The target is a phage head-tail adaptor from Paracoccaceae.

Target sequence: MIKADFYKPTITKGDYQEDILSWAHQFSSGVKTKTVTFKDILAAQQSVSDVSLLVYCRKNPNTMAIESNWQVELAGDRYEVNGIDANPSNRAEIILYCERVTP

Starting nanobody, numbered sequentially along the chain: QVQLQESGGGLVQAGGSLRLSCAASGSSFHLYAFGWYRQAPGKQRELVAVIGSKRTSYADSVKGRFTISRDNAKNTVYLQMDSLRPEDTAVYYCNALFRYSEDGEYWGQGTQVTVSS

This is the structural model for those sequences.
């Protein structure tokens, strides 16, 4: 288990009515992670993708609120949530399909 | 599961252009990386171009002439081929890789591109 911090994208108006994207911290949770790697024959497609990370969270009211385009920070890196496998029957966990955010 | 159908191949004179399309059926298109590969008679299948969520990469032989793109709203990947040469003649295959599983690779059946001199 490692500590993960979850951030929701938030749009506010600047002084000139422009949209300003910011990241609002929602909660922290312990998570398990798995890095996905590919066979050599597929390495070219890996070269155009950032690190693909599976994030396993316990189901609770906080983690069930996670949506695509939220970000999660863990182990010094920031990841975007690209997809969610929320198995509603008999699973105590949800799986987040994440990709590392590049600077 | 995703199924891939290529289209847009055909006969074109050297110096001409074609645009290939790869229609993907199934869910979660945005979670896949895509590639175009080609195979000429008597040759091994070779990489042409790949596209992830943000980045692309090209084989040296097509850089500056070919452009890969994707439209997540239409679940379609494109290969714009400009300044075509006879050596570009091949069957072009679309490939999809689900980025979150080692077993998530899928191939189309291919579309023929023939470039005459």
């Amino acid at each position: 288990m490692i500590k993960a911090d979850f951030y929701k994208p938030t749009i506010t108006k600047g002084d000139y009515q422009e949209d300003i994207l910011s990241w609002a911290h929602q909660f922290s949770s312990g998570v398990k992670t798995k890095t996905v790697t590919f066979k050599d024959i597929l390495a070219a497609q890996q070269s155009v993708s950032d690190v693909s990370l599976l994030v396993y969270c316990r189901k609770n009211p906080n983690t069930m609120a996670i949506e695509s385009n939220w970000q999660v920070e863990l182990a010094g890196d920031r990841y975007e949530v690209n997809g969610i496998d929320a198995n509603p029957s008999n699973r105590a966990e949800i799986i987040l399909y994440c990709e590392r955010v590049t600077p | 599961q995703v199924q891939l159908q290529e289209s847009g191949g055909g006969l074109v004179q050297a110096g001409g252009s074609l645009r290939l399309s790869c229609a993907a059926s199934g869910s979660s298109f945005h979670l896949y990386a895509f590639g175009w590969y080609r195979q000429a008679p008597g040759k091994q299948r070779e990489l042409v171009a790949v596209i992830g969520s943000k980045r692309t990469s090209y084989a040296d032989s097509v850089k500056g002439r070919f452009t890969i793109s994707r439209d997540n709203a239409k679940n379609t990947v494109y290969l714009q081929m400009d300044s075509l040469r006879p050596e570009d003649t091949a069957v072009y295959y679309c490939n999809a890789l689900f980025r979150y599983s080692e077993d998530g690779e899928y191939w189309g059946q291919g579309t023929q591109v023939t470039v005459s001199s």

All structures and binding effects here are computed estimates that only experiments could confirm.

Problem: With the starting nanobody as the reference, what does S53V in CDR2 do?

Solution: It is predicted to be very harmful. The binder's S53 hydrogen-bonds to target E99, and the candidate has no reliable docking arrangement. Valine lacks a hydroxyl, so losing that bond is a likely cause.

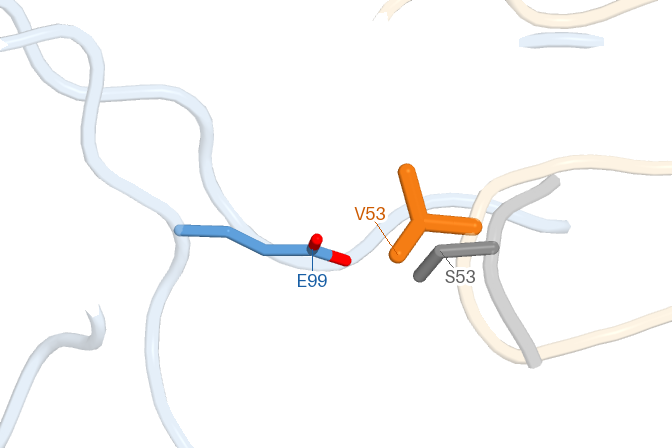
S53V laid onto the reference pose near target E99, with the old side chain gray, the new one orange and target residues blue. Each close-up shows one of several predicted models, with close polar atoms joined by dashes; the description keeps to bonds found in a majority of the models.

Problem: How does S57G+N95L+Y100R, spanning CDR2 and CDR3, compare?

Solution: This candidate is predicted to be very harmful, with no dependable pose. Binder S57 only grazes the target, but N95 hydrogen-bonds to target Q45, and Y100 lies against target S52, L54, Y97 and C98. Leucine cannot make that bond and arginine replaces a ring with a charge, though no single substitution can be blamed.

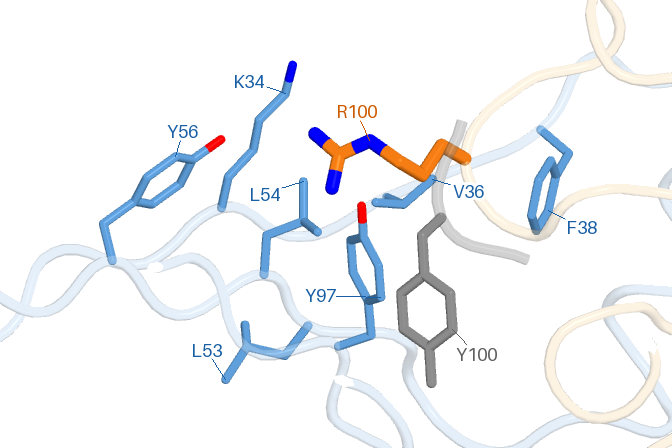
Y100R on the reference pose, near target F38, L54 and Y97.

Problem: What follows from L31Q+F34S in CDR1?

Solution: The pair is predicted to be very harmful, and docking becomes uncertain. Binder L31 rests on target N82 and Y97, which may suit polar glutamine less. F34 hardly reaches the target, so serine there might instead disturb the nanobody's own packing.

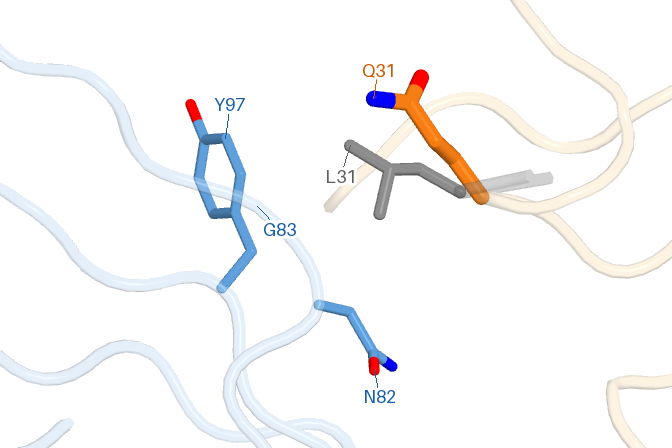
L31Q on the reference pose, near target N82, G83 and Y97.

Problem: What about G35N in CDR1 with N95A in CDR3?

Solution: G35N+N95A is predicted to be very harmful, leaving no credible complex. Both sit by target Q45, which binder G35 brushes and N95 hydrogen-bonds to. Moving the amide to position 35 may crowd this spot, but the two effects cannot be separated.

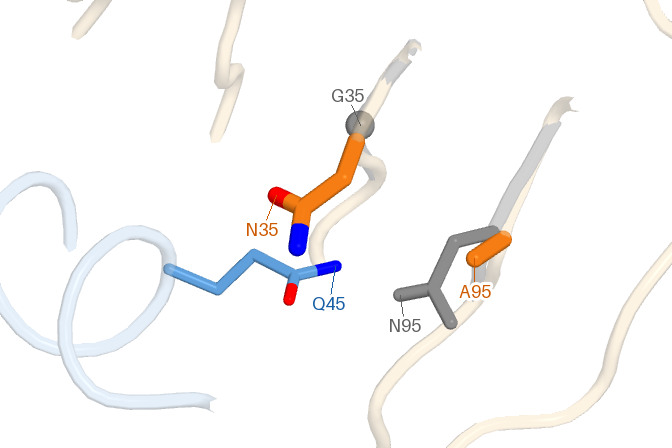
G35N+N95A on the reference pose, beside target Q45.

Problem: How does R55I in CDR2 fare?

Solution: It is predicted to be harmful. Isoleucine keeps arginine's packing on target V48 but loses the salt bridge to D50 and the hydrogen bond to the S49 backbone. Binder V50 also loses touch with target A44 and V48. This target loop seems to need more than hydrophobic contact.

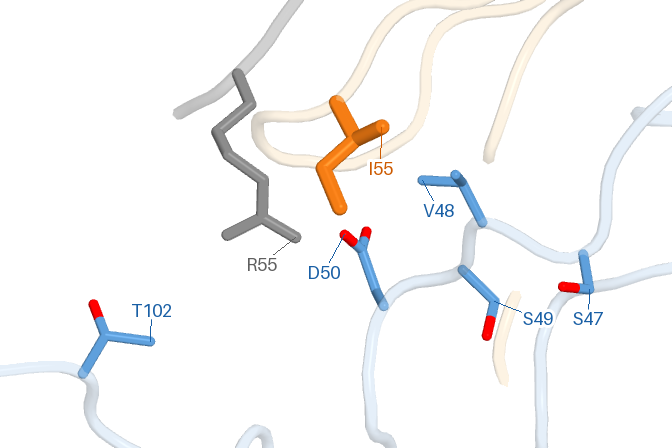
R55I beside target V48, S49 and D50.

Problem: What happens with R55Y+N95L+Y100W in CDR2 and CDR3?

Solution: Together they are predicted to be very harmful, and no trustworthy pose emerges. Tyrosine cannot form the salt bridge to target D50, leucine cannot hydrogen-bond to target Q45, and tryptophan is bulkier than binder Y100 and lacks its hydroxyl. Any of these could contribute.

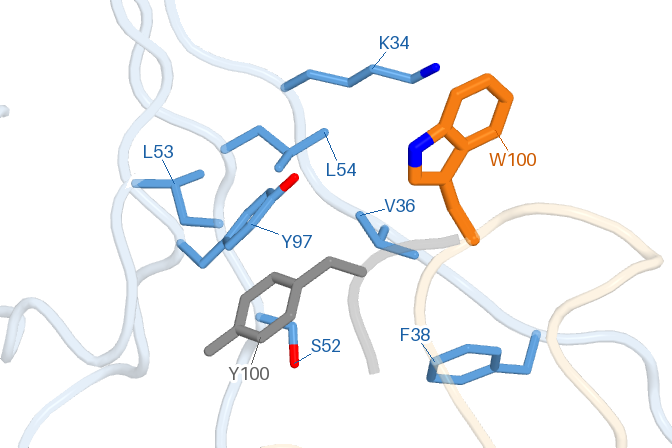
Y100W on the reference pose, near target S52, L54 and Y97.

Problem: How does S57A+F98G+E102P, also in CDR2 and CDR3, compare?

Solution: The combination is predicted to be very harmful, with the docking unresolved. Binder S57 and E102 make only marginal contact, whereas F98 leans on target Y97. Glycine removes that ring, and both glycine and proline could reshape CDR3.

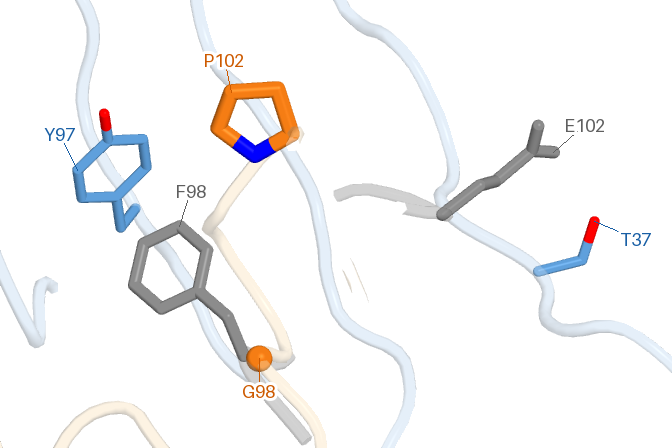
F98G+E102P on the reference pose, near target T37 and Y97.

Problem: What comes of G52D in CDR2 with F98R in CDR3?

Solution: G52D+F98R is predicted to be very harmful, and its placement is unreliable. Binder G52 skims target V48 and S49, where aspartate may be cramped or repelled by target D50. Arginine also replaces the ring contacting target Y97, so the cause is ambiguous.

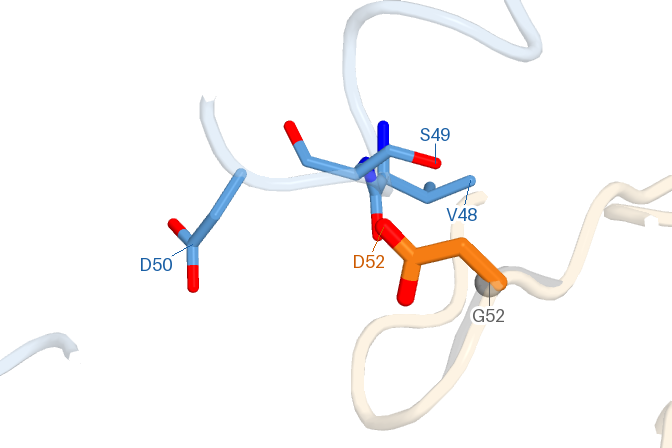
G52D on the reference pose, near target V48, S49 and D50.

Problem: What does R99L in CDR3 do?

Solution: It is predicted to be helpful and becomes the reference. Leucine gives up the salt bridge to target E99, keeps the backbone hydrogen bond to target S52 and adds packing on target S49. A compact nonpolar side chain apparently suits this spot better than a long charged one.

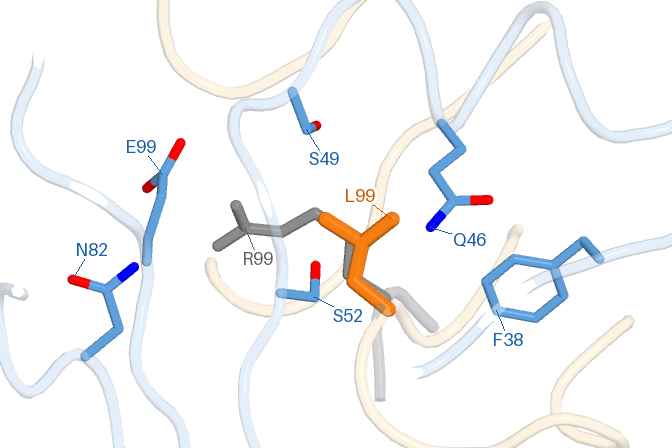
R99L among target F38, S49, S52 and E99.

Problem: How does G35T+S53T, in CDR1 and CDR2, fare?

Solution: The pair is predicted to be helpful and joins R99L in the reference. Binder T35 hydrogen-bonds to target Q45, while N95 loses its bond there and L97 loses some packing. Binder T53 keeps the bond to target E99 and adds bonds to S49, and neighboring K54 gains a backbone bond to target V48. Threonine resembles valine but has a hydroxyl, which supports a role for that group at 53, although neither substitution is isolated.

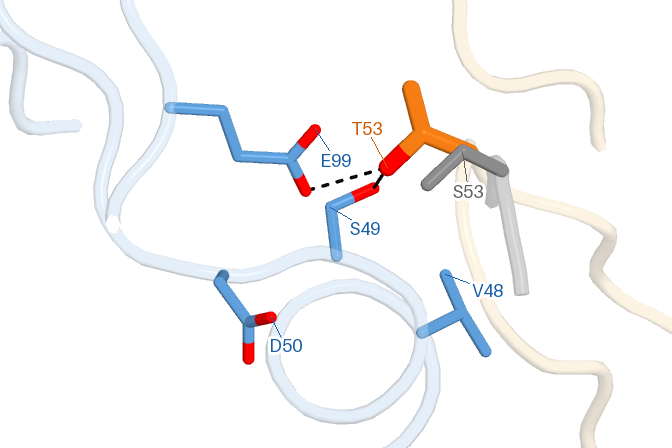
S53T beside target V48, S49, D50 and E99.

Problem: What follows from G52P in CDR2 with S101T in CDR3?

Solution: G52P+S101T is predicted to be very harmful, with no convincing pose. Both original residues touch the target only lightly, so contacts explain little. Proline may distort the binder backbone facing target V48 and S49.

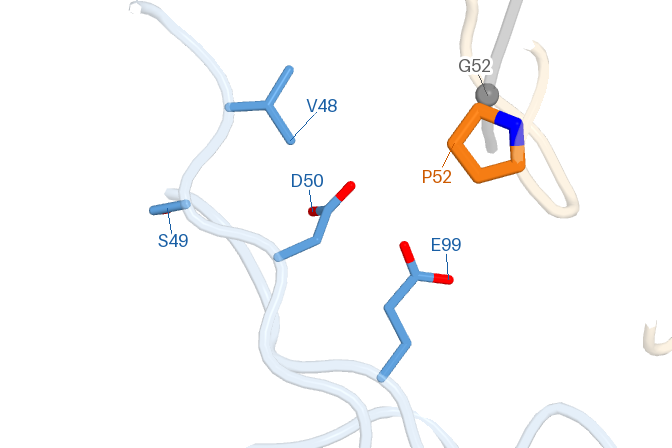
G52P near target V48, S49 and D50.

Problem: What does S57F in CDR2 do?

Solution: It is predicted to be harmless, with no clear gain, and is not kept. Phenylalanine rests on target A44 as serine now does, while binder L47 loses contact with target L42. The larger ring finds no new partner.

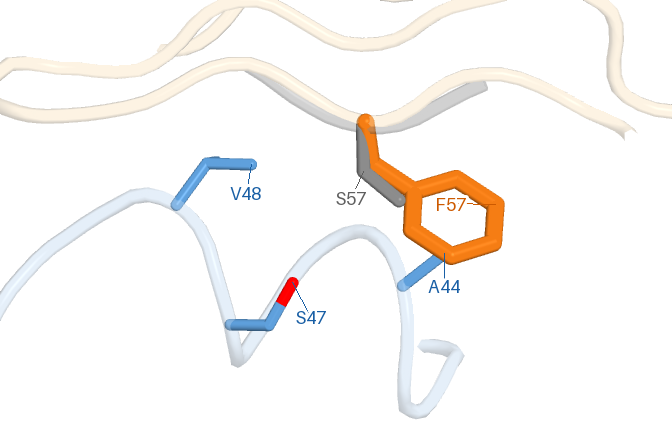
S57F beside target A44, S47 and V48.

Problem: How does H30N+S57F+E105N, touching all three CDRs, compare?

Solution: This candidate is predicted to be helpful, and all three substitutions enter the reference. Binder N30 preserves histidine's hydrogen bond to the target N82 backbone, F57 stays on target A44, and position 105 has no stable contact before or after. Binder Y37 replaces L47 against target L42. Since S57F alone is neutral, the gain probably involves the other substitutions, but the contacts do not show how.

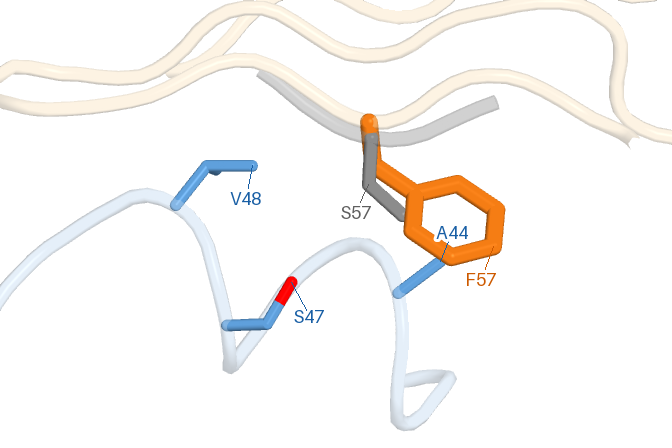
S57F near target A44, S47 and V48.

Problem: What about N95T in CDR3?

Solution: The substitution is predicted to be harmless, but brings no advantage and is dropped. Binder N95 now only grazes target Q45, and threonine makes no lasting contact. Binder Y37 loses its bond to Q45 while E102 gains contacts with target F38 and K39, perhaps an even trade.

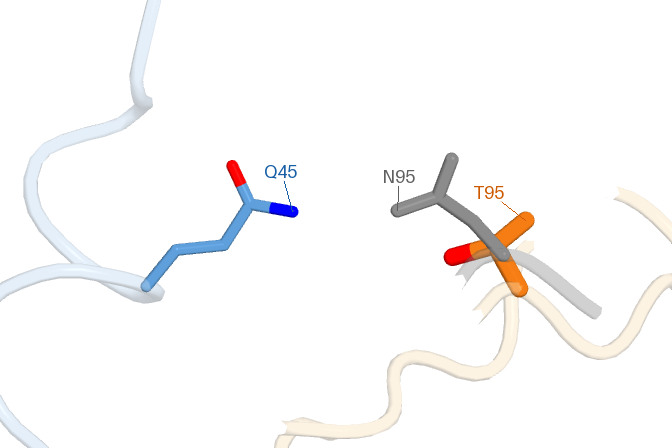
N95T near target Q45.

Problem: What comes of F57L in CDR2 with F98V in CDR3?

Solution: F57L+F98V is predicted to be very harmful, and the docking is again uncertain. The two rings lie on target A44 and Y97, respectively. Position 57 accepts both serine and phenylalanine, so shrinking binder F98 is the likelier cause, though it is never tested alone.

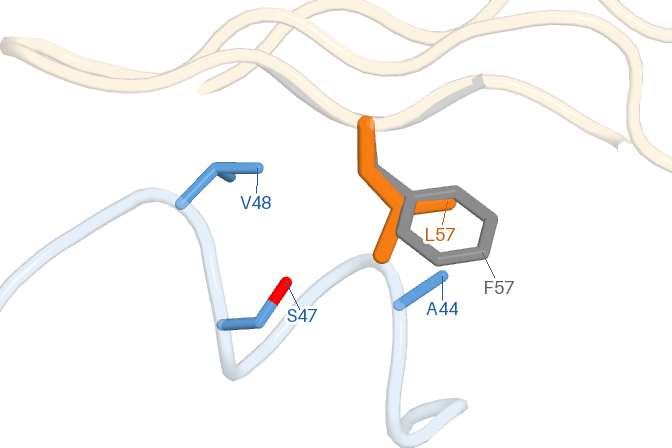
F57L on the reference pose, near target A44, S47 and V48.

Problem: How does Y100D in CDR3 fare?

Solution: It is predicted to be very harmful. Tyrosine packs against target S52, L54, Y97 and C98 and hydrogen-bonds to N82 and the C98 backbone. Aspartate instead forms a salt bridge with target K34 and a hydrogen bond with Y56. The pose shifts, and binder N30 and L31 lose target N82, suggesting that the tyrosine anchors this arrangement.

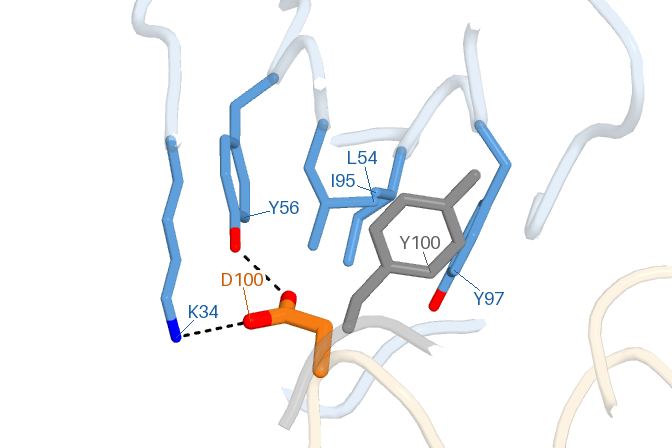
Y100D with the old binder laid onto the new pose, near target K34, L54, Y56 and Y97.

Problem: What happens with N30G+F57W in CDR1 and CDR2?

Solution: The pair is predicted to be harmless, with no real improvement, so the reference stands. Glycine loses the bond to the target N82 backbone, while tryptophan keeps the contact with target A44. Binder Y37 loses target L42 and Q45, but L47 picks up L42 and E102 picks up F38, which may compensate.

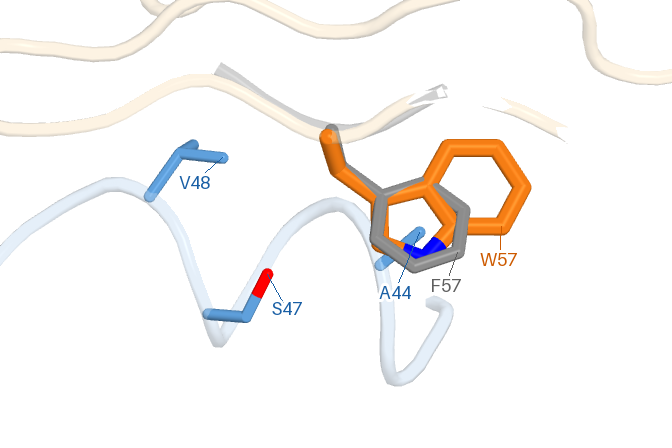
F57W beside target A44, S47 and V48.

The best design carries H30N+G35T+S53T+S57F+R99L+E105N and is predicted to bind far better than the start.

Final sequence: QVQLQESGGGLVQAGGSLRLSCAASGSSFNLYAFTWYRQAPGKQRELVAVIGTKRTFYADSVKGRFTISRDNAKNTVYLQMDSLRPEDTAVYYCNALFLYSEDGNYWGQGTQVTVSS

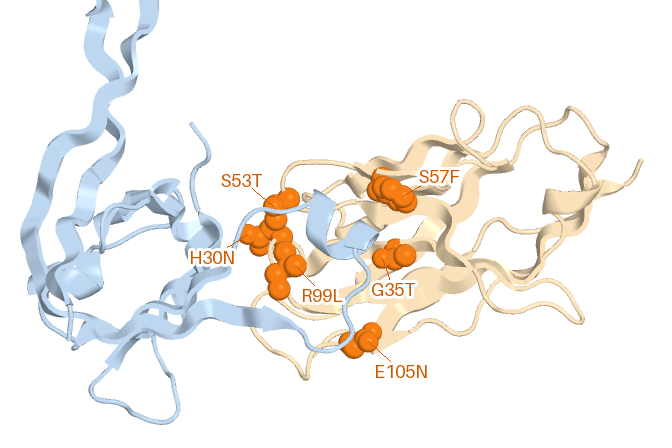
The final complex, with the target pale blue, the binder pale orange and substituted side chains as orange spheres.

The predictions favor a binder that holds three neighboring patches. Around target L54, N82 and Y97, they favor tyrosine at binder position 100, supported by hydrophobic L31 and F98. Along target V48 to S52 and nearby E99, they favor a small hydroxyl side chain at 53, arginine at 55 to pair with target D50, and leucine over arginine at 99. At the target helix bearing A44 and Q45, the best design offers hydrogen bonds from T35 and Y37 and packing from L47 and V50.

Binder positions 30 and 57 look more forgiving, as does 95 once T35 is present. The predictions argue against aspartate at 100 and against purely nonpolar side chains at 53 or 55. Replacing G52 or F98 also looks risky, although that evidence comes only from combined substitutions.